The target is an RNA-binding protein from Thermoprotei.

Target sequence: MLSGRDDMRKRSFFQEDIYTVRIGKSGLSQGVIKELDKALDVHGIVKVKMLRSFRETAELDRHTLAKNIAEKLGAQLVEVRGFSFVLKRAKKK

Starting antibody Fv, with the heavy chain (HC) and light chain (LC) each numbered sequentially: VH: EVQLVESGGGLVQPGGSLRLSCAASGFTISSSYIHWVRQAPGKGLEWVARIDPSKGITRYADSVKGRFTISADTSKNTAYLQMNSLRAEDTAVYYCAKSDPLRLPPWMDVWGQGTLVTVSS VL: DIQMTQSPSSLSASVGDRVTITCRASQDNKLFSEFGLAWYQQKPGKAPKLLIYWADKLQSGVPSRFSGSGSGTDFTLTISSLQPEDFATYYCQQSGGKTSTFGQGTKVEIK

Predicted complex (target, then binder):
Amino acid sequence: MLSGRDDMRKRSFFQEDIYTVRIGKSGLSQGVIKELDKALDVHGIVKVKMLRSFRETAELDRHTLAKNIAEKLGAQLVEVRGFSFVLKRAKKK
Amino acid sequence: EVQLVESGGGLVQPGGSLRLSCAASGFTISSSYIHWVRQAPGKGLEWVARIDPSKGITRYADSVKGRFTISADTSKNTAYLQMNSLRAEDTAVYYCAKSDPLRLPPWMDVWGQGTLVTVSS
Amino acid sequence: DIQMTQSPSSLSASVGDRVTITCRASQDNKLFSEFGLAWYQQKPGKAPKLLIYWADKLQSGVPSRFSGSGSGTDFTLTISSLQPEDFATYYCQQSGGKTSTFGQGTKVEIK
């Protein structure tokens, strides 16, 4: 009934070795923002991991942080899982 | 229409107390952050305090910590600023403003027209 | 706390001029970088109005002649072609998450 492709699609984002950017005590620094922007251009899809040192100082929940970062970068927020989230940018032609 | 209306300003002696109100209409304050920002005559803007009415989390500028208390009554859709131990340098127009808690960091997108507090002997 | 210094404190310009106002933070906002920077306009006798958030994003309803730029400690508000209704005082604001600080303001006078 269910195909293996359906199972693979449900798990693909967090099973794949997606380029990952970490946000730590330096926060949403200019360097981190530039790294995310470049990675989205190169890879189209990027995983962001919010480390405890960032989360504890921001005073915003993880969904709000993820949504705002996506909006600033002109990226689509695909999924939030724990303190990680996945961003996607429309492909260039 | 989204509006904020401040009230409760007036003349008060140094060391006195005053409570300002910020009545909201067109939205529920539990869905927003509420700020107080003041402006001394002929001077610039100074952020004073913020409350998240849904969580009760408050923040204060150092210049008012221990003397001012921000609060909210969601049933009246109103925020308050209790000002104690008032000083001459607290003389200002006091604005309330709201921000969208879904913005990082939240920016003040709607402001009231202000209420004047004068601290003078 | 991060102190914000605006420059100039006042200026006079003609309708149609390009106007540039700068805002310098005493230190980098490590937590929010340029996300933590906004610009407000205040006309005489009125409450402030949000113009720009996240250093360069235009608030809804604000004319496109307004723009923001900058990062780190140095930020700029530009009015590409000054109009009579732009006579106002402009404030930058930096947020570090827990507290917030305004610049001292820049008064723009129309000649």

Every structure and binding effect described here is predicted by computation rather than measured.

Trial 1, LC L31I + LC K98Y, is predicted to be strongly deleterious relative to the starting design. LC L31 shares a backbone hydrogen bond with target L28 and rests against target F54, T57 and A58, whereas LC K98 only grazes target E59. The variant cannot be placed reliably on the target, so its contacts are unknown. Isoleucine branches next to the backbone and may disturb the pairing with target L28, though the tyrosine could also contribute.

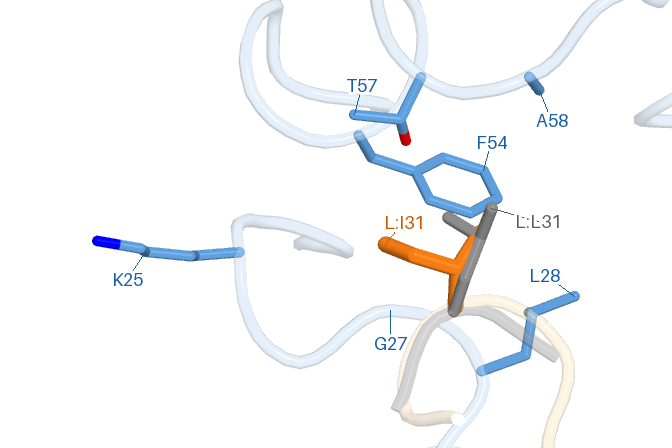
LC L31I near target L28, F54, T57 and A58, with the old side chain in gray, the new one in orange and target residues in blue. Here and below, any dashes link polar atoms that lie close in one sampled model; only those that persist from model to model count as bonds in the text.

Trial 2, HC I57T + LC L31R, is superior by the score and becomes the best design so far, carrying both mutations forward. LC R31 keeps the backbone bond to target L28 and the contact with T57, and trades packing against target F54 and A58 for a hydrogen bond to the T57 backbone. Elsewhere, HC L102 now meets target T64, and LC E34 gains contact with target I33 and a salt bridge to K72. Arginine plausibly suits this site because its long stem can pack while its tip donates hydrogen bonds. HC 57 has no lasting target contact before or after, which makes the arginine the likelier cause, but neither mutation is tested alone.

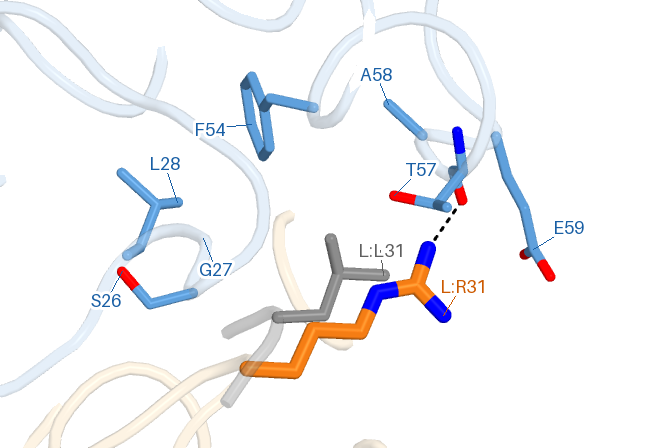
LC L31R with target G27, L28, F54, T57 and A58.

In trial 3, LC F35I + LC D56P is far inferior by the score to the best design so far. LC F35 lies in a largely hydrophobic patch formed by target L28, I33, I69 and K72, and LC D56 forms a salt bridge with that same lysine. No dependable complex emerges for the variant. Isoleucine may fill the patch less well than a flat ring, while proline removes a charge and constrains the backbone of CDR-L2.

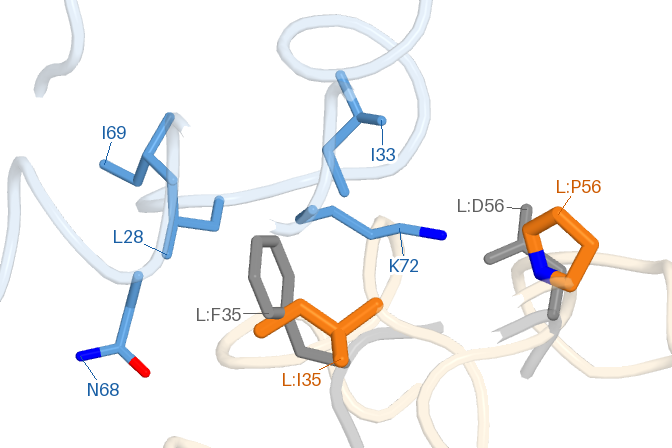
LC F35I + LC D56P with target L28, I33, N68, I69 and K72.

Trial 4 makes HC L102Y + LC W54Q, which is predicted to be highly deleterious. HC L102 touches target T64 and hydrogen-bonds through its backbone to target N68. LC W54 spreads across target N68, E71 and K72, with a backbone hydrogen bond to the lysine. The variant's position on the target is uncertain. Glutamine probably cannot cover this helix as the broad indole does, although the bulkier tyrosine may share the blame.

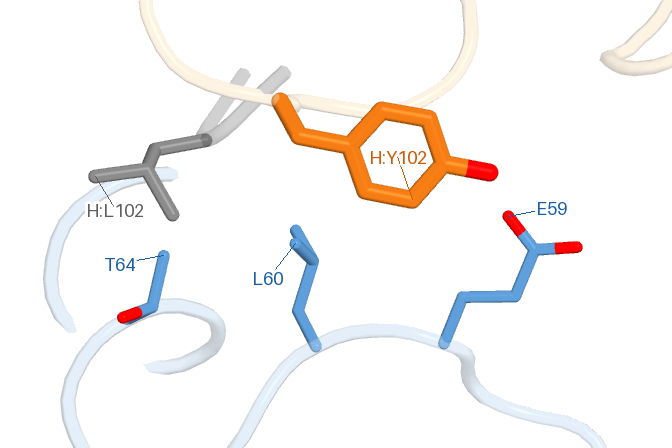
HC L102Y beside target E59, L60 and T64.

Trial 5, HC L102D + HC R103V, is inferior by the score. HC D102 retains the backbone bond to target N68 but loses the packing against T64. HC V103 only brushes target T64 and N68, where the arginine has a salt bridge to target E71. HC L104 shifts from target L65 and N68 toward T64, and LC E34 stops packing against target K72, while LC F32 picks up target L28 and L60. These new contacts apparently do not make up for the lost charge pair and packing.

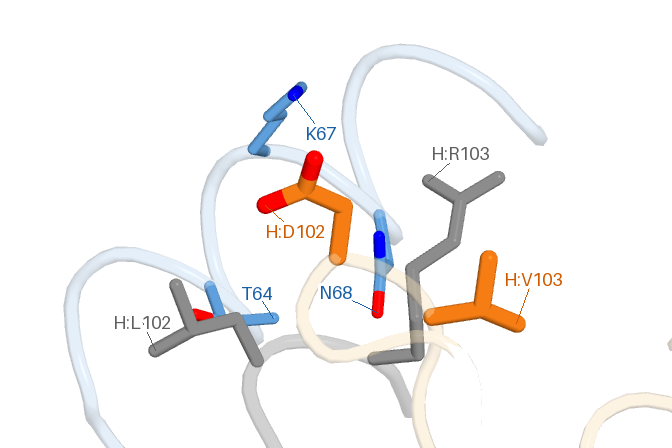
HC L102D + HC R103V with target T64, K67 and N68.

For trial 6, LC K30H + LC D56L, the predicted effect is strongly deleterious. In the best design so far, LC K30 pairs backbone to backbone with target S29, and LC D56 pairs its charge with target K72. Histidine could in principle keep a backbone bond, but leucine cannot form a salt bridge. That makes the loss of the acid the simpler explanation, though there is no trustworthy model of this complex to check it against.

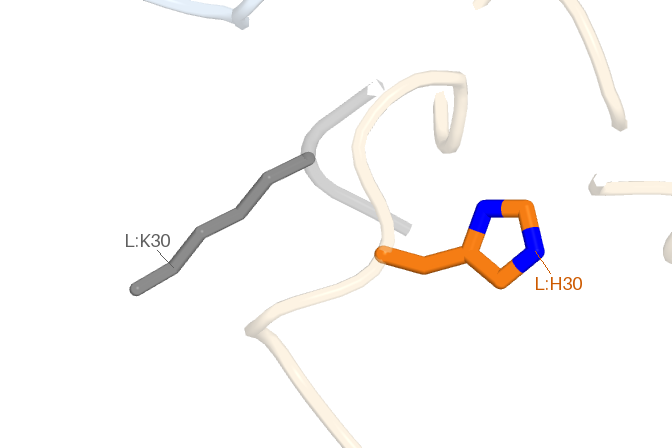
LC K30H, with no target residue near enough to be drawn.

Trial 7, LC E34D + LC Y53K, is much inferior by the score. LC E34 lies against target I33 and K72 and forms a salt bridge with the latter, while the framework residue LC Y53 hydrogen-bonds to target E71. The variant's contacts cannot be read with confidence. Aspartate keeps the charge but may be too short to do both jobs. Lysine might seem a good partner for target E71, yet it could also bring positive charge close to target K72.

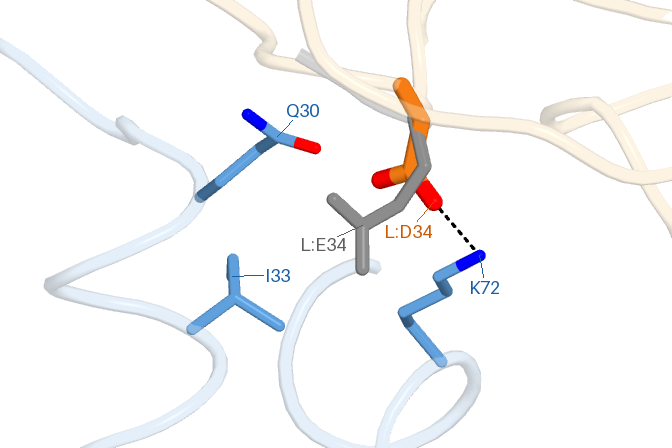
LC E34D next to target Q30, I33 and K72.

In trial 8, HC L102M + HC L104Y is predicted to be deleterious. Both positions keep their backbone bonds to target N68, but HC M102 lacks the leucine's contact with target T64. HC L104 nestles among target L60, L65 and N68, whereas the tyrosine packs only against L60 and adds a hydrogen bond to target E59. LC F35 also gains target N68, and LC E34 loses target I33. The result suggests that the close fit of the leucines is worth more here than an added polar bond.

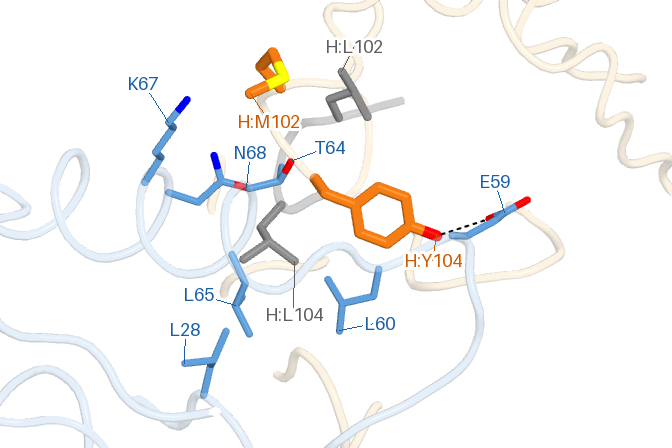
HC L102M + HC L104Y with target E59, L60, T64, L65 and N68.

Trial 9 introduces HC R103F + LC D56P and is far inferior by the score. The mutations remove the charges behind the salt bridges from HC R103 to target E71 and from LC D56 to target K72, and the variant finds no convincing placement. These adjacent, oppositely charged target residues may help orient the two antibody chains. As in trial 3, the effect of the proline cannot be separated from that of its companion.

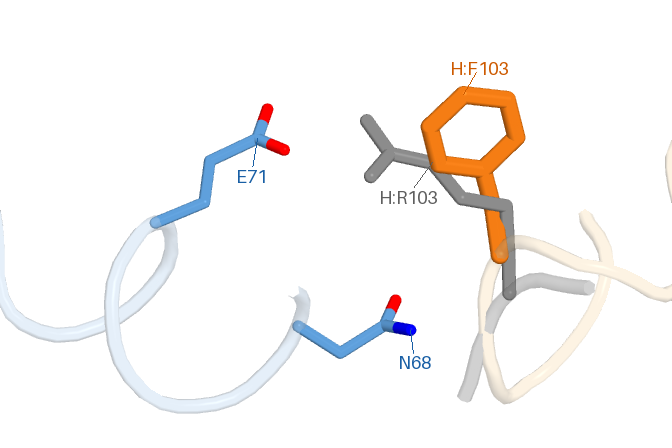
HC R103F with target N68 and E71.

Trial 10, HC L104N + LC F35E, is predicted to be severely deleterious. Between them, the original side chains cover much of the site's nonpolar surface: HC L104 meets target L60 and L65, and LC F35 meets target L28, I33 and I69. The new complex is too uncertain to inspect. Burying an amide and a carboxylate there would probably strip them of water while offering few polar partners in return.

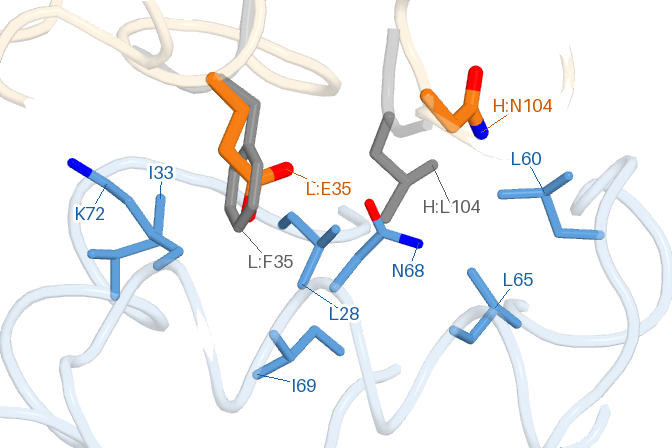
HC L104N + LC F35E among target L28, I33, L60, L65 and I69.

In trial 11, LC K30H + LC R31V is greatly inferior by the score. LC K30 and LC R31 hold the target loop through backbone bonds to S29 and L28, and the arginine also bonds to the backbone of target T57. The variant has no reliable modelled arrangement. Valine lacks arginine's reach and polar tip, and it branches near the backbone like the isoleucine of trial 1. Such branching may be unwelcome at LC 31, but both trials include a second mutation.

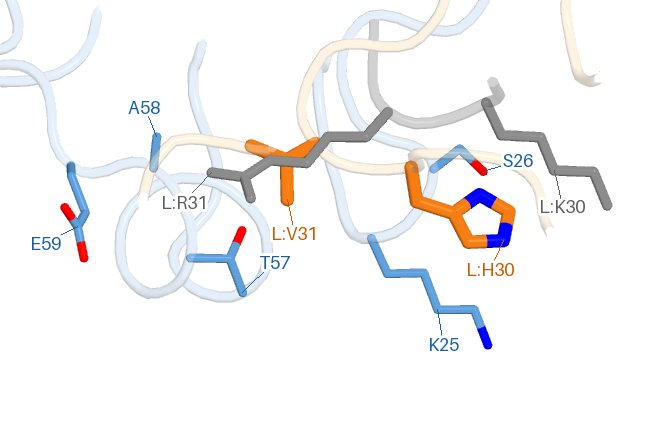
LC K30H + LC R31V with target K25, S26, T57, A58 and E59.

Trial 12, HC P105L + HC W107Y, is predicted to be beneficial, and both mutations join those of trial 2 in the best design so far. Neither position contacts the target consistently, before or after. Elsewhere, LC K57 gains a hydrogen bond to the backbone of target E71. Meanwhile HC L104 loses its backbone bond to target N68, LC R31 its bond to the target T57 backbone, and LC F35 its contact with target I69. These contacts do not explain the gain. Replacing a rigid proline and a bulky tryptophan may let CDR-H3 settle differently.

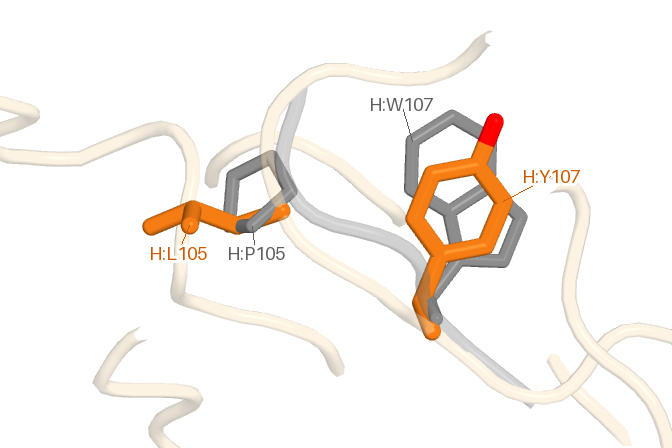
HC P105L + HC W107Y, with no target residue close enough to appear.

Trial 13, HC L102V + LC F32L, is far inferior by the score to this updated design. HC L102 still touches target T64 and bonds through its backbone to N68, while LC F32 only skims target L28, F54 and T57. The variant cannot be positioned with any assurance, and the old contacts hardly account for so large an effect from two conservative mutations. Either side chain may help to shape its own loop.

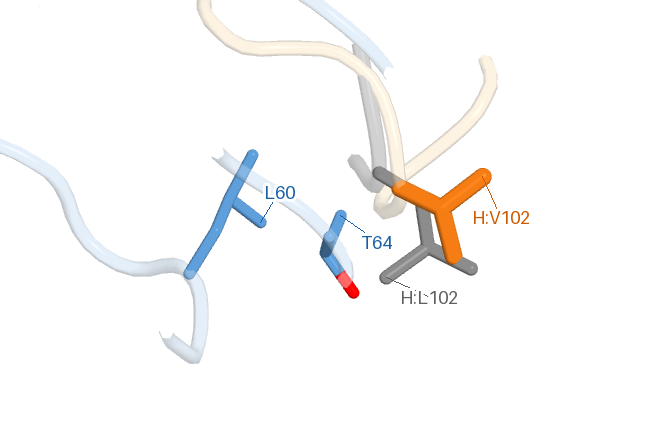
HC L102V near target L60 and T64.

Trial 14 combines HC L102V + LC F35D and is predicted to be strongly deleterious. Valine shortens the side chain that reaches target T64, and aspartate replaces the ring lying against target L28, I33 and K72. No credible complex results. An acid could pair with the lysine, but it is a poor match for the two aliphatic residues, much like the glutamate in trial 10. The valine remains a possible contributor.

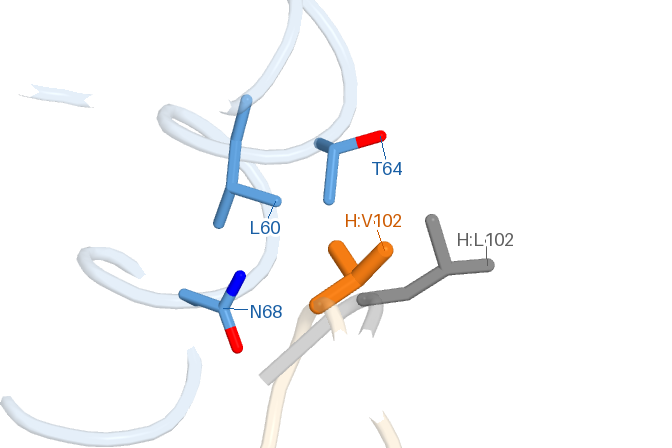
HC L102V with target L60, T64 and N68.

With LC F32L + LC F35L, trial 15 is much inferior by the score. LC F32 has only marginal target contact, whereas LC F35 sits against target L28, I33 and K72. Both replacements are hydrophobic, yet the variant's placement is unresolved. Aromatic size or shape may therefore matter in CDR-L1, although the trial does not show at which position, and LC F32L is also present in trial 13.

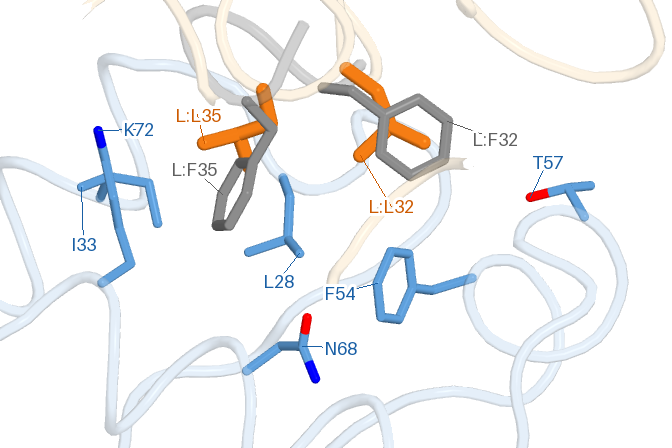
LC F32L + LC F35L with target L28, I33, F54, T57 and K72.

Trial 16, HC R103G + LC F32G, is predicted to be highly deleterious. It removes the side chain that forms the salt bridge to target E71, along with the ring at the edge of target L28, F54 and T57. The model offers no firm picture of the new interface. Beyond the lost contacts, glycine may loosen both CDR-H3 and CDR-L1, making them costlier to hold in place.

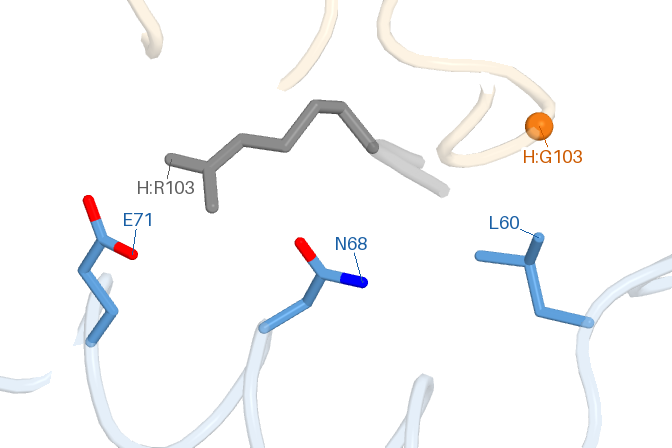
HC R103G beside target L60, N68 and E71.

In trial 17, HC L102R + HC L104M is inferior by the score by a wide margin. HC L102 contacts target T64, and HC L104 now rests against target L60 and N68. No dependable contacts can be assigned to the replacements. Both are longer and more flexible than leucine, and one is charged, so the outcome is consistent with a preference for compact nonpolar side chains along this helix.

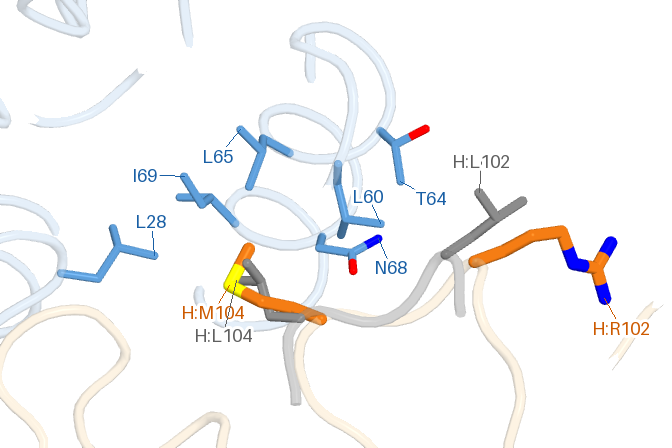
HC L102R + HC L104M with target L60, T64, L65 and N68.

Trial 18, LC S33D + LC E34Y, is predicted to be strongly deleterious. LC S33 touches target S29, but the aspartate makes no persistent contact. LC Y34 keeps the packing against target I33 and K72 and adds Q30, at the cost of the salt bridge to K72. LC K57 also loses a hydrogen bond to that lysine's backbone. HC L104 gains target L28 and recovers its backbone bond to N68, and LC F32 gains target A58. The added contacts seem unable to replace the polar interactions around target K72 and the close fit of the serine.

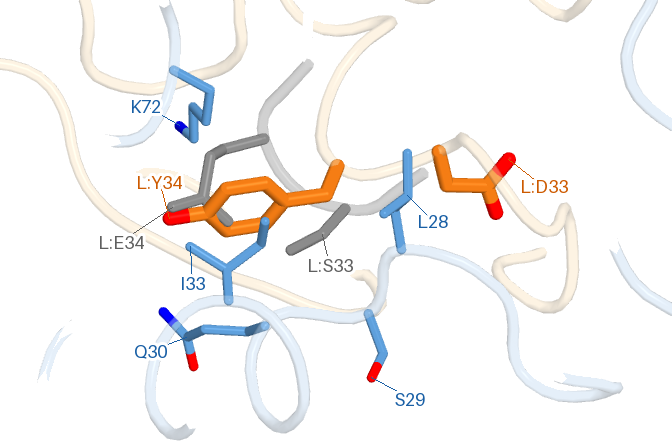
LC S33D + LC E34Y with target S29, Q30, I33 and K72.

The best design overall is that of trial 12, carrying HC I57T + HC P105L + HC W107Y + LC L31R. It is far superior by the score to the starting design, and its interface is predicted with moderate confidence.

Final sequence: VH: EVQLVESGGGLVQPGGSLRLSCAASGFTISSSYIHWVRQAPGKGLEWVARIDPSKGTTRYADSVKGRFTISADTSKNTAYLQMNSLRAEDTAVYYCAKSDPLRLLPYMDVWGQGTLVTVSS VL: DIQMTQSPSSLSASVGDRVTITCRASQDNKRFSEFGLAWYQQKPGKAPKLLIYWADKLQSGVPSRFSGSGSGTDFTLTISSLQPEDFATYYCQQSGGKTSTFGQGTKVEIK

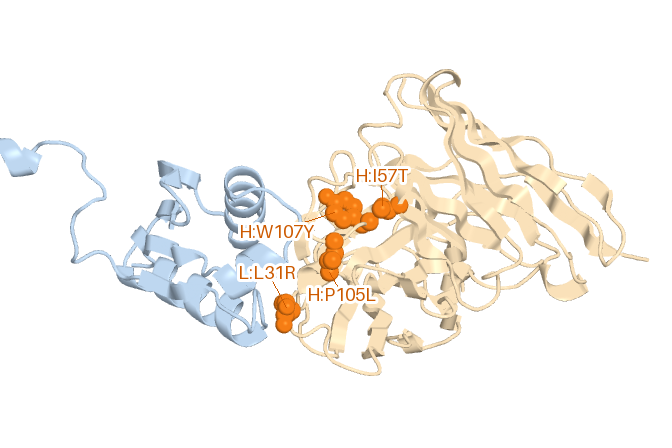
The whole final complex, with the target in pale blue, the binder in pale orange and the side chains that differ from the start as orange spheres.

The predictions favor a binder that engages both the target loop around L28 and the target helix running from T64 to K72. At the loop, they favor a residue at LC 31 that preserves the backbone pairing with target L28. Arginine fares best of those tried, and in the final model it also bonds to the backbone of target K25 and lies against G27 and T57. Beside it, they favor a small serine at LC 33 against target S29 and a phenylalanine at LC 35 over target L28, I33 and K72. Along the helix, they favor leucines at HC 102 and HC 104, facing target T64, N68 and nearby L60, and the broad ring of LC W54 across target N68, E71 and K72.

Target E71 and K72 appear to call for complementary polar partners. HC R103 and LC Y53 serve the glutamate, the acids LC E34 and LC D56 serve the lysine, and LC K57 bonds to the backbone of both. The framework residue LC S71 adds a hydrogen bond to target Q30. The starting salt bridges from HC R50 and HC R59 to target E59 are absent from the final interface and seem less important.

Because every trial changes two residues, the preferences at single positions are inferences. With that limit, the predictions argue against removing the charged partners of target E71 and K72, putting polar side chains at HC 104 or LC 35, shrinking the CDR-L1 aromatics, or placing side chains that branch near the backbone at LC 31 or HC 102. They favor keeping this contact surface intact and varying residues just outside it, such as HC 105 and HC 107.